# Fitting a minibinder to an AsnC family regulator

The starting design is a 92-residue minibinder that pairs its first strand with a strand of the target, an AsnC family transcriptional regulator from Actinomycetes.

Target sequence: MVTAIVFVKADVARIPEVAEQIAALDGVTEVYSVTGRVDLITMVRVRDHDAVAAVVADRLNKIPGVSDTETHIAFRAYSSHDLDAAFSLGD

Starting design: GVRVRLYIAEAEDGESVIFTLIVTIVRGGKRIVFPMEARVNPRDDGSELRRAMRRARIYRAFLRRRGFRRAARRARNAARLVRAEAEAVRSQ

A model of the two together, with the target as the first chain:
Amino acid sequence: MVTAIVFVKADVARIPEVAEQIAALDGVTEVYSVTGRVDLITMVRVRDHDAVAAVVADRLNKIPGVSDTETHIAFRAYSSHDLDAAFSLGD
Amino acid sequence: GVRVRLYIAEAEDGESVIFTLIVTIVRGGKRIVFPMEARVNPRDDGSELRRAMRRARIYRAFLRRRGFRRAARRARNAARLVRAEAEAVRSQ
């Protein structure tokens, strides 16, 4: 299984519809609406790198209102439990 | 409750690392998400890492001011992991 973070720029007038359509895609686990240099942060969890490319190139990039995407493959993830334990000898 | 997750990813340029921190807070049946991301080339002059650490400090202070002390502590630990990861990549 591979986790990818996809940063999405979208037409500001269409962000709610874009977010709903992204959330409906197979392999998309979470979509966050954000303020900053991008409009949405999309979490993708699929079998392999080819499946990431398929979700992004074949589906996500074709959603009306999506203007740009950046895809980053996560090689490490920390949960709340991991963050509680990190650097916390005695604290 | 409060959930914090940190993701570390390789950027498409093969040099930079993307750090994504997602704080989710559920209170009174409402869900609030505070995302933060940073892009760092760990082999630059250190300026991108210093900027990312400054942003993390501001973000942690924001969480503390809102009363989310556990989230702020988790964000602090996340920032230390980001620094450690960037330094480890730099030394390779």
């Amino acid at each position: 299984m591979v986790t990818a973070i996809v940063f999405v720029k979208a037409d500001v007038a269409r962000i709610p519809e874009v977010a709903e359509q992204i959330a409906a895609l197979d392999g998309v686990t979470e979509v966050y609406s954000v303020t900053g240099r991008v409009d949405l942060i999309t979490m993708v969890r699929v079998r392999d790198h080819d499946a990431v490319a398929a979700v992004v190139a074949d589906r996500l990039n074709k959603i009306p209102g999506v203007s740009d995407t950046e895809t980053h493959i996560a090689f490490r993830a920390y949960s709340s439990h991991d963050l509680d334990a990190a650097f916390s000898l005695g604290d | 409750g409060v959930r914090v997750r940190l993701y570390i990813a390789e950027a498409e340029d093969g040099e930079s690392v993307i750090f994504t921190l997602i704080v989710t807070i559920v209170r009174g049946g409402k869900r609030i998400v505070f995302p933060m991301e940073a892009r760092v080339n760990p082999r630059d002059d250190g300026s991108e890492l210093r900027r990312a650490m400054r942003r993390a400090r501001i973000y942690r202070a924001f969480l503390r001011r809102r009363g989310f002390r556990r989230a702020a502590r988790r964000a602090r630990n996340a920032a230390r992991l980001v620094r450690a990861e960037a330094e480890a990549v730099r030394s390779q």

Binder residues V4, L6, I8 and E10 make backbone hydrogen bonds along the target's stretch from I73 to S80. Binder Y7, I18, I22, V33, P35 and E37 cover the target's sheet and the loop from V34 to V38. The binder's second helix lies against the target's tail, around L83, D84 and F87.

Every structure and outcome here is computed by a prediction model rather than measured. Each step applies mutations to the binder and compares the result with the template, the best design so far.

## The paired strand and the sheet face

Q: What is the expected binding outcome of A9L, E12D and P35K?

A: Probably much diminished binding, so the template stays. The model cannot place this variant with confidence, which leaves only the old contacts to reason from. Binder A9 sits against target H72 and A74, E12 grazes target T71 and H72, and P35 rests on target V34. Leucine may crowd the paired strands, or lysine may suit a nonpolar spot poorly, but the three mutations cannot be separated.

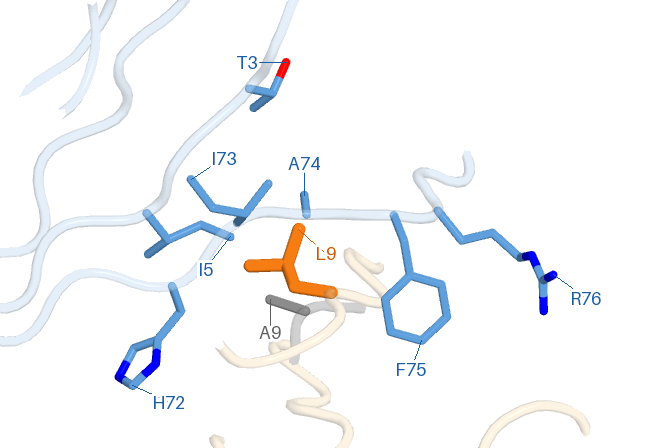
A9L near target H72, I73 and A74, with the variant laid onto the earlier pose, the old side chain gray, the new one orange and target residues blue. In every panel, a dashed line is a polar contact in that particular model; only those that persist from model to model count as bonds in the text.

Q: Quick sanity check on Y7W: gain, loss, or wash?

A: A predicted gain, and Y7W enters the template. The tyrosine on the binder's first strand lies against target T3, I5, M43 and A77. Tryptophan keeps the last three and trades T3 for E30. Its broader ring probably covers the nonpolar I5 and M43 more fully, outweighing a hydrogen bond lost between binder N77 and the backbone of target A86.

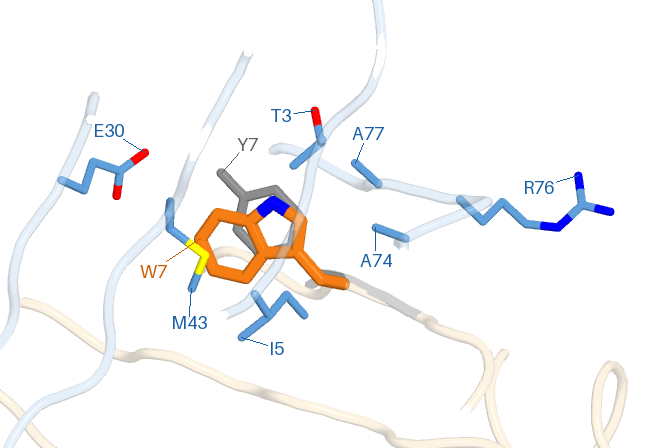
Y7W among target T3, I5, E30, M43 and A77.

Q: Give me a call on E37Y with A75L: keep, cut, or indifferent?

A: Keep both; predicted binding improves. On the binder's third strand, E37 forms a salt bridge with target R37. Tyrosine instead nestles against target F7, V34, V38 and I41 and hydrogen-bonds to the backbone of T35 and R37, while binder E48 takes over the salt bridge. A ring with a polar tip suits a greasy patch edged by exposed backbone. Position 75, in the second helix, has no lasting target contact either way, so E37Y is the likelier contributor, though it is not tested alone.

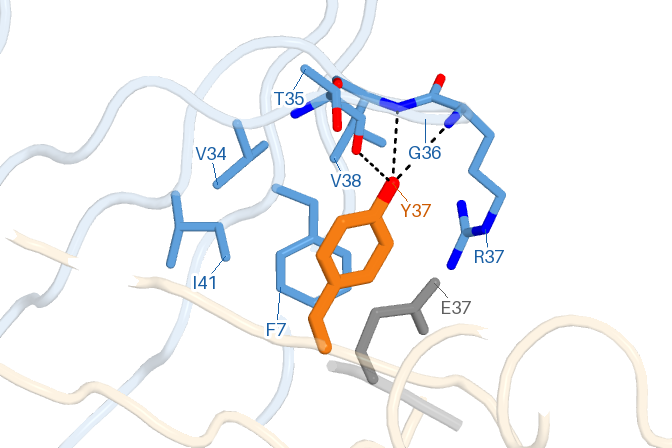
E37Y beside target F7, I41 and the loop from V34 to V38.

Q: What is the expected binding outcome of I8Y with I18H?

A: Probably a steep fall in binding, and neither is retained. Binder I8 pairs its backbone with target F75 and R76 and leans on both and on Y78. Binder I18, on the second strand, touches target F7 and H72. The variant has no reliable modelled placement, so it is only an inference that tyrosine is too bulky or histidine too polar.

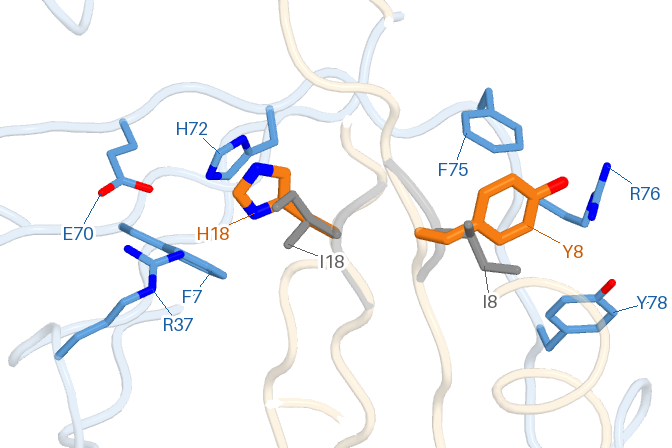
I8Y and I18H, laid onto the earlier pose, near target F7, H72, F75, R76 and Y78.

## The target's tail

Q: Quick sanity check on R76N: gain, loss, or wash?

A: A predicted wash, leaving the template as it is. In the template, binder R76 on the second helix only brushes target D91, and asparagine makes no persistent contact. So fleeting a charge pair probably contributes little.

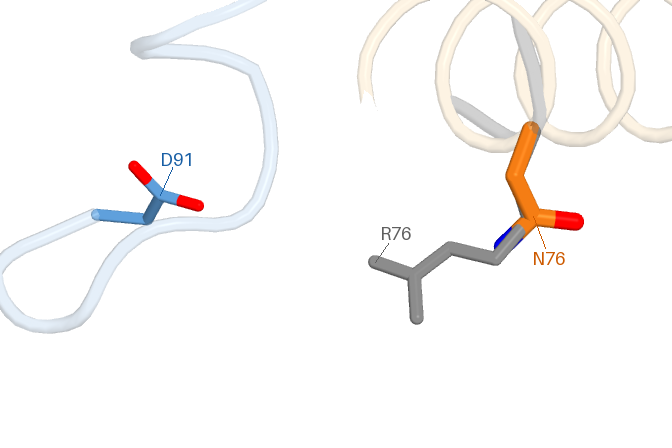
R76N with target D91.

Q: Give me a call on V4N, V33A and E85Q: keep, cut, or indifferent?

A: Cut; predicted binding worsens sharply. Binder N4 keeps the backbone hydrogen bonds to target S80 but loses valine's contact with L83. Binder A33 still reaches target Y32, with a smaller side chain. Neutral Q85 gives up the binder's salt bridge to target R76. Any of these could matter, and their shares are unknown.

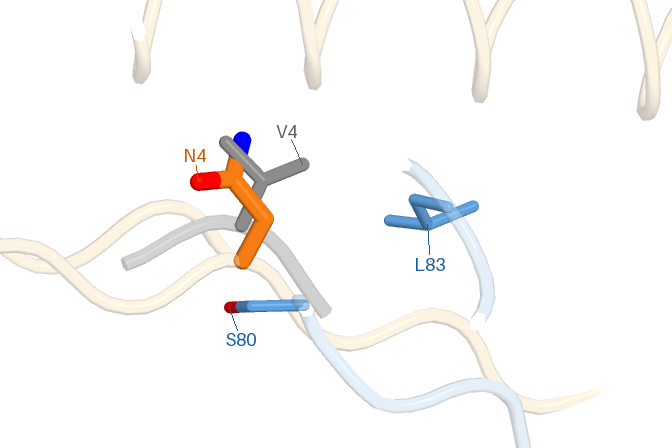
V4N next to target S80 and L83.

Q: What is the expected binding outcome of V4T, F68L and L81I?

A: Probably improved binding, and all three join the template. Threonine, branched like valine, preserves binder position 4's bonds to target S80 and its contact with L83. Binder I81 meets target Y78 and F87 just as leucine does, and loop position 68 stays off the interface. Elsewhere, binder R31 settles on target Y32, R5 loses its hydrogen bond to that residue, and W7 leaves target A77. These contacts do not clearly explain the gain or single out a mutation.

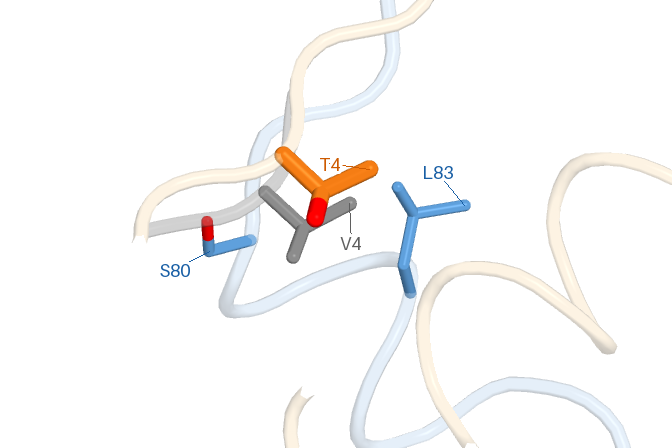
V4T next to target S80 and L83.

## The sheet face and the loop around target R37

Q: Quick sanity check on P35V: gain, loss, or wash?

A: A large predicted loss, so proline stays. Valine on the binder's third strand keeps the contact with target V34 and even adds Y32. However, binder T20 leaves target I41, R31 leaves target Y32, and Y37 loses its hydrogen bond to the backbone of target T35. Proline may hold this strand in a shape that positions its neighbours, which would also fit the earlier result with P35K.

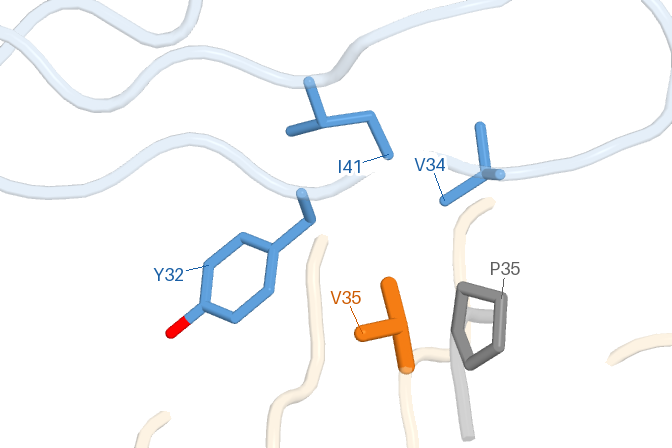
P35V with target Y32, V34 and I41.

Q: Give me a call on T4V, W7Y and I8P: keep, cut, or indifferent?

A: Cut; modelled binding is far worse. Binder V4 makes the same contacts as threonine, and Y7 touches target T3, A74 and A77 as well as I5 and M43. Binder P8 still lies against target F75, R76 and Y78, but its backbone bond to R76 is gone. Proline has no amide hydrogen to donate, so broken strand pairing is a plausible cause, although the two reversions may contribute.

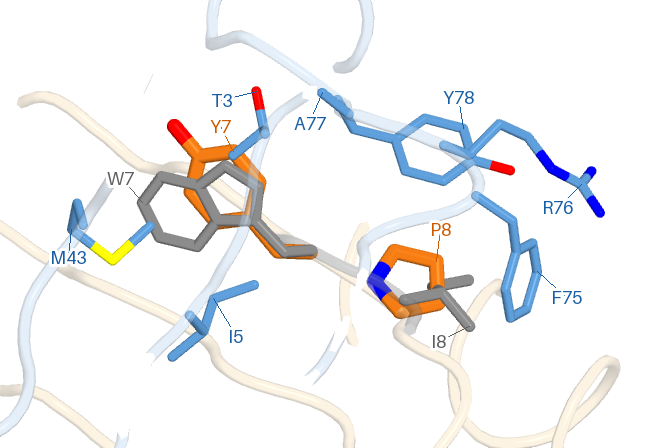
W7Y and I8P with target I5, M43, F75, R76 and Y78.

Q: What is the expected binding outcome of E48D?

A: Probably unchanged binding, and the template keeps E48. From the binder's first helix, either acid forms a salt bridge with target R37. The long, flexible arginine can presumably accommodate a partner that is one carbon shorter.

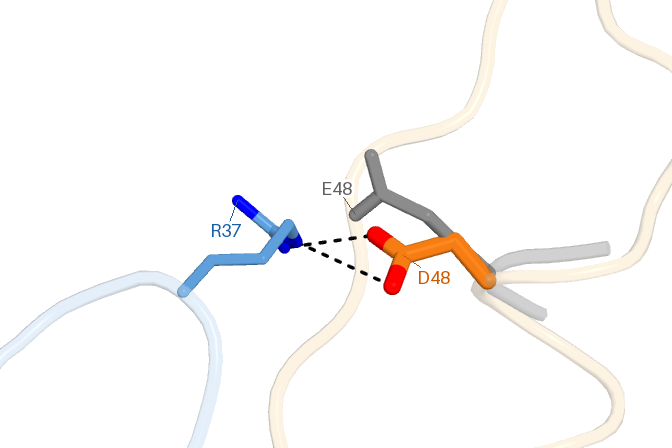
E48D with target R37.

## The first strand and its neighbours

Q: Quick sanity check on E10L: gain, loss, or wash?

A: A wash in the prediction, so E10 remains. Both side chains touch target F75, and the binder's backbone bond to target I73 survives. Binder A9 gains a contact with I73, to no evident benefit. Position 10 seems to work mainly through its backbone.

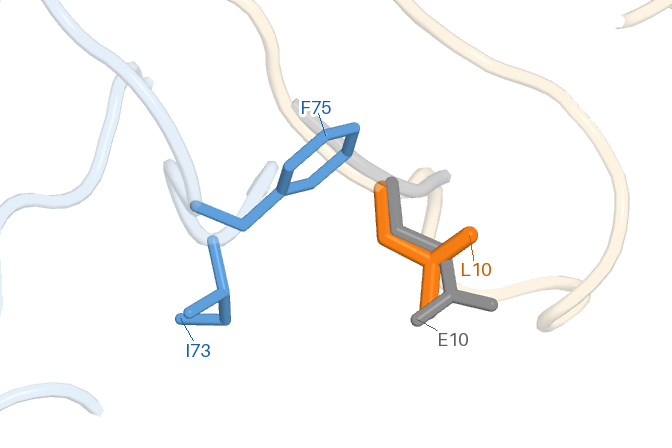
E10L beside target I73 and F75.

Q: Give me a call on T4V, W7Y and Y37E: keep, cut, or indifferent?

A: Cut; predicted binding drops a long way. All three restore starting residues. Binder V4 keeps its contacts, and Y7 puts a smaller ring on target I5 and M43 while reaching T3 and A77. Binder E37 regains the salt bridge with target R37 but surrenders the packing on F7, V38 and I41 and both hydrogen bonds to the loop's backbone. This agrees with the earlier steps in suggesting that aromatic coverage matters here, without isolating either ring.

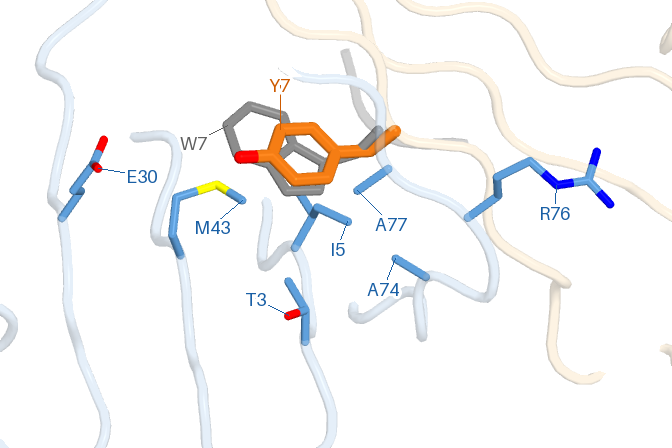
W7Y among target T3, I5, E30, M43 and A77.

## The binder's helices and the rim

Q: What is the expected binding outcome of L6M with R74K?

A: Probably greatly diminished binding, and both are dropped. Binder M6 keeps leucine's backbone pairing and side-chain contact with target Y78. On the second helix, binder R74 lies along target S80, L83 and D84 and forms a salt bridge with D84. Lysine stays near all three and hydrogen-bonds to S80, but the bridge disappears. Arginine's longer reach and broad charged tip may matter, though methionine could share the blame.

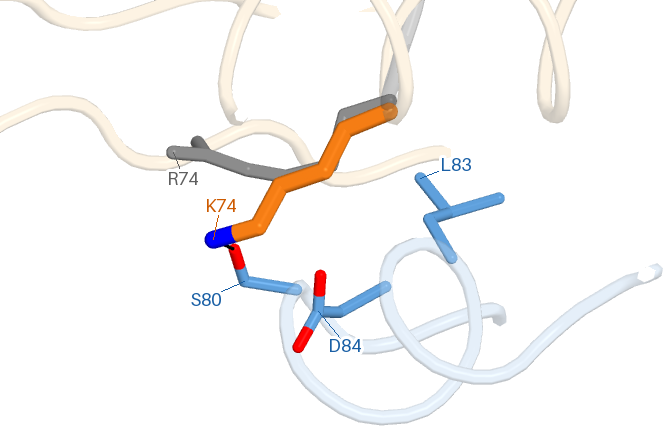
R74K against target S80, L83 and D84.

Q: Quick sanity check on R74Y with R76K: gain, loss, or wash?

A: A predicted loss, so the template stands. Binder Y74 touches target S80 and D84 but loses L83 and cannot form a salt bridge. Binder R73 picks up a bridge to D84, perhaps compensating in part. Position 76 has no stable contact before or after, and it tolerated asparagine, so suspicion falls on R74Y.

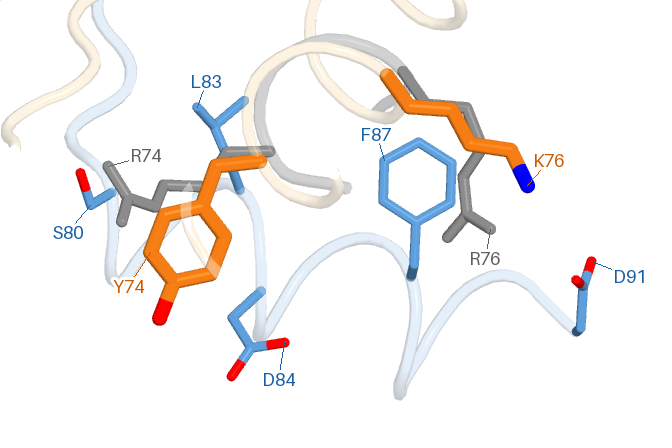
R74Y and R76K near target S80, L83, D84, F87 and D91.

Q: Give me a call on A52M: keep, cut, or indifferent?

A: Indifferent; predicted binding is flat, and A52 stays. Neither residue at this position in the binder's first helix holds any contact with the target, so the extra nonpolar bulk probably has nothing to cover. Binder R31 slips off target Y32 at no apparent cost.

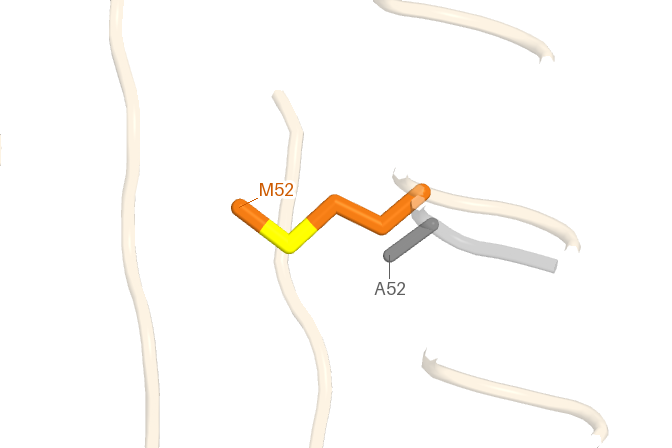
A52M, with no target residue close enough to be drawn.

Q: What is the expected binding outcome of R5K with R55Y?

A: Probably about the same binding, and neither is adopted. Binder R5, on the first strand, forms a salt bridge with target E30, whereas lysine merely skims Y78. Binder R55, on the first helix, hardly reaches target T35, and tyrosine makes no lasting contact. The bridge from R5 appears dispensable, perhaps because binder R3 also pairs with E30.

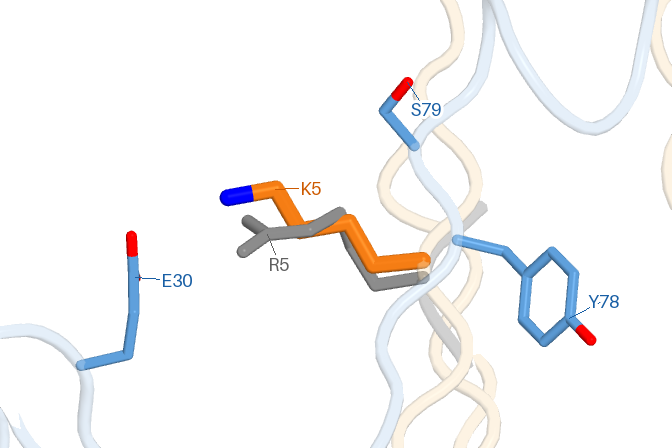
R5K near target E30, Y78 and S79.

## The binder's first and second strands

Q: Quick sanity check on T4V with I8P: gain, loss, or wash?

A: A heavy predicted loss, and the template is unchanged. Binder V4 again matches threonine's contacts, and P8 again forfeits the backbone bond to target R76. Binder T20, R31 and Y37 also lose contacts, hinting at a wider shift. With W7 still in place, this shows that the earlier loss did not require W7Y. Proline is the stronger suspect, but it never appears without T4V.

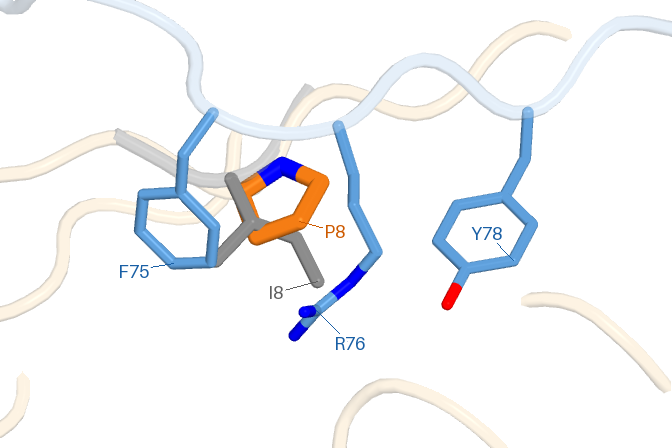
I8P against target F75, R76 and Y78.

Q: Give me a call on I18H with R70N: keep, cut, or indifferent?

A: Cut; predicted binding worsens. Binder H18 keeps the contact with target H72 but loses F7, and binder Y37 comes away from target V38. Binder R70, on the second helix, is only marginally in touch with target D84, and asparagine holds no contact. The polar histidine probably fills the space beside F7 less well than isoleucine. The milder loss here suggests that I8Y added to the steep fall seen when it accompanied I18H.

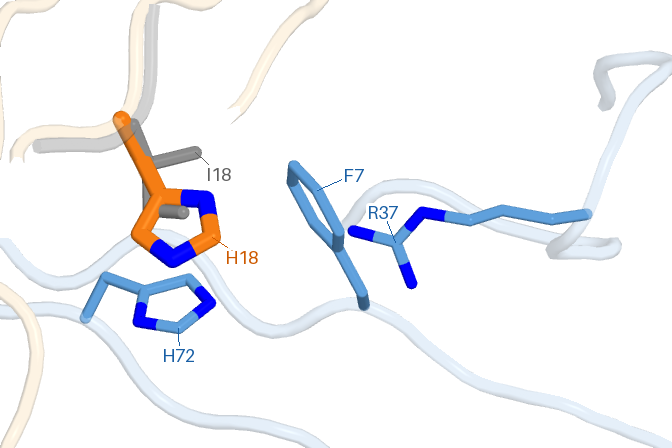
I18H near target F7, R37 and H72.

## What this target wants from a binder

The best design is the template formed by V4T, F68L and L81I on top of Y7W, E37Y and A75L. Its predicted binding is far better than that of the starting design, and its interface is modelled with confidence.

Final design: GVRTRLWIAEAEDGESVIFTLIVTIVRGGKRIVFPMYARVNPRDDGSELRRAMRRARIYRAFLRRRGLRRAARRLRNAARIVRAEAEAVRSQ

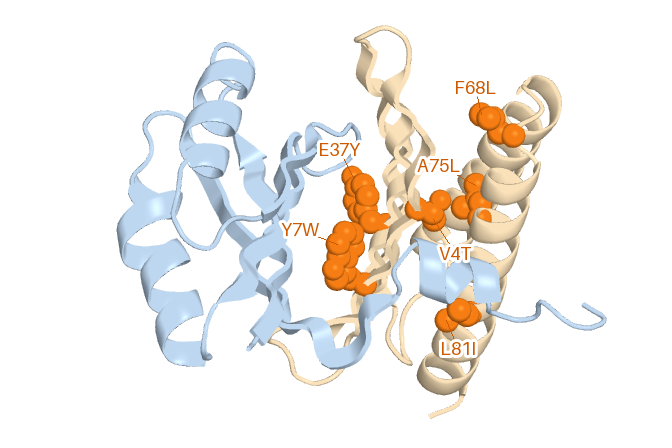
The final complex, with the target pale blue, the binder pale orange and side chains that differ from the start as orange spheres.

The predictions favor an unbroken strand pairing through binder positions 4, 6, 8 and 10. The best design has a small branched threonine at 4, leucine at 6 and isoleucine at 8, while 10 accepts glutamate or leucine.

On the target's sheet, they favor tryptophan at binder position 7 over target I5 and M43, and proline at 35 against target V34. These are the two preferences shown by single mutations. Combined mutations also point to tyrosine at 37, which joins nonpolar packing to hydrogen bonds with the target's loop, and to isoleucine at 18 beside target F7.

At the target's tail, they favor arginine at binder position 74 for target D84. The best design also keeps an aliphatic side chain at 81 for target Y78 and F87, and glutamate at 85 for target R76. Either acid serves at binder position 48, and the substitutions at 5, 52, 55 and 76 appear to matter little.

The predictions argue against replacing binder P35 or R74 and, on evidence from combined mutations, against proline or tyrosine at 8, histidine at 18, and giving up the ring at 37 for a salt bridge.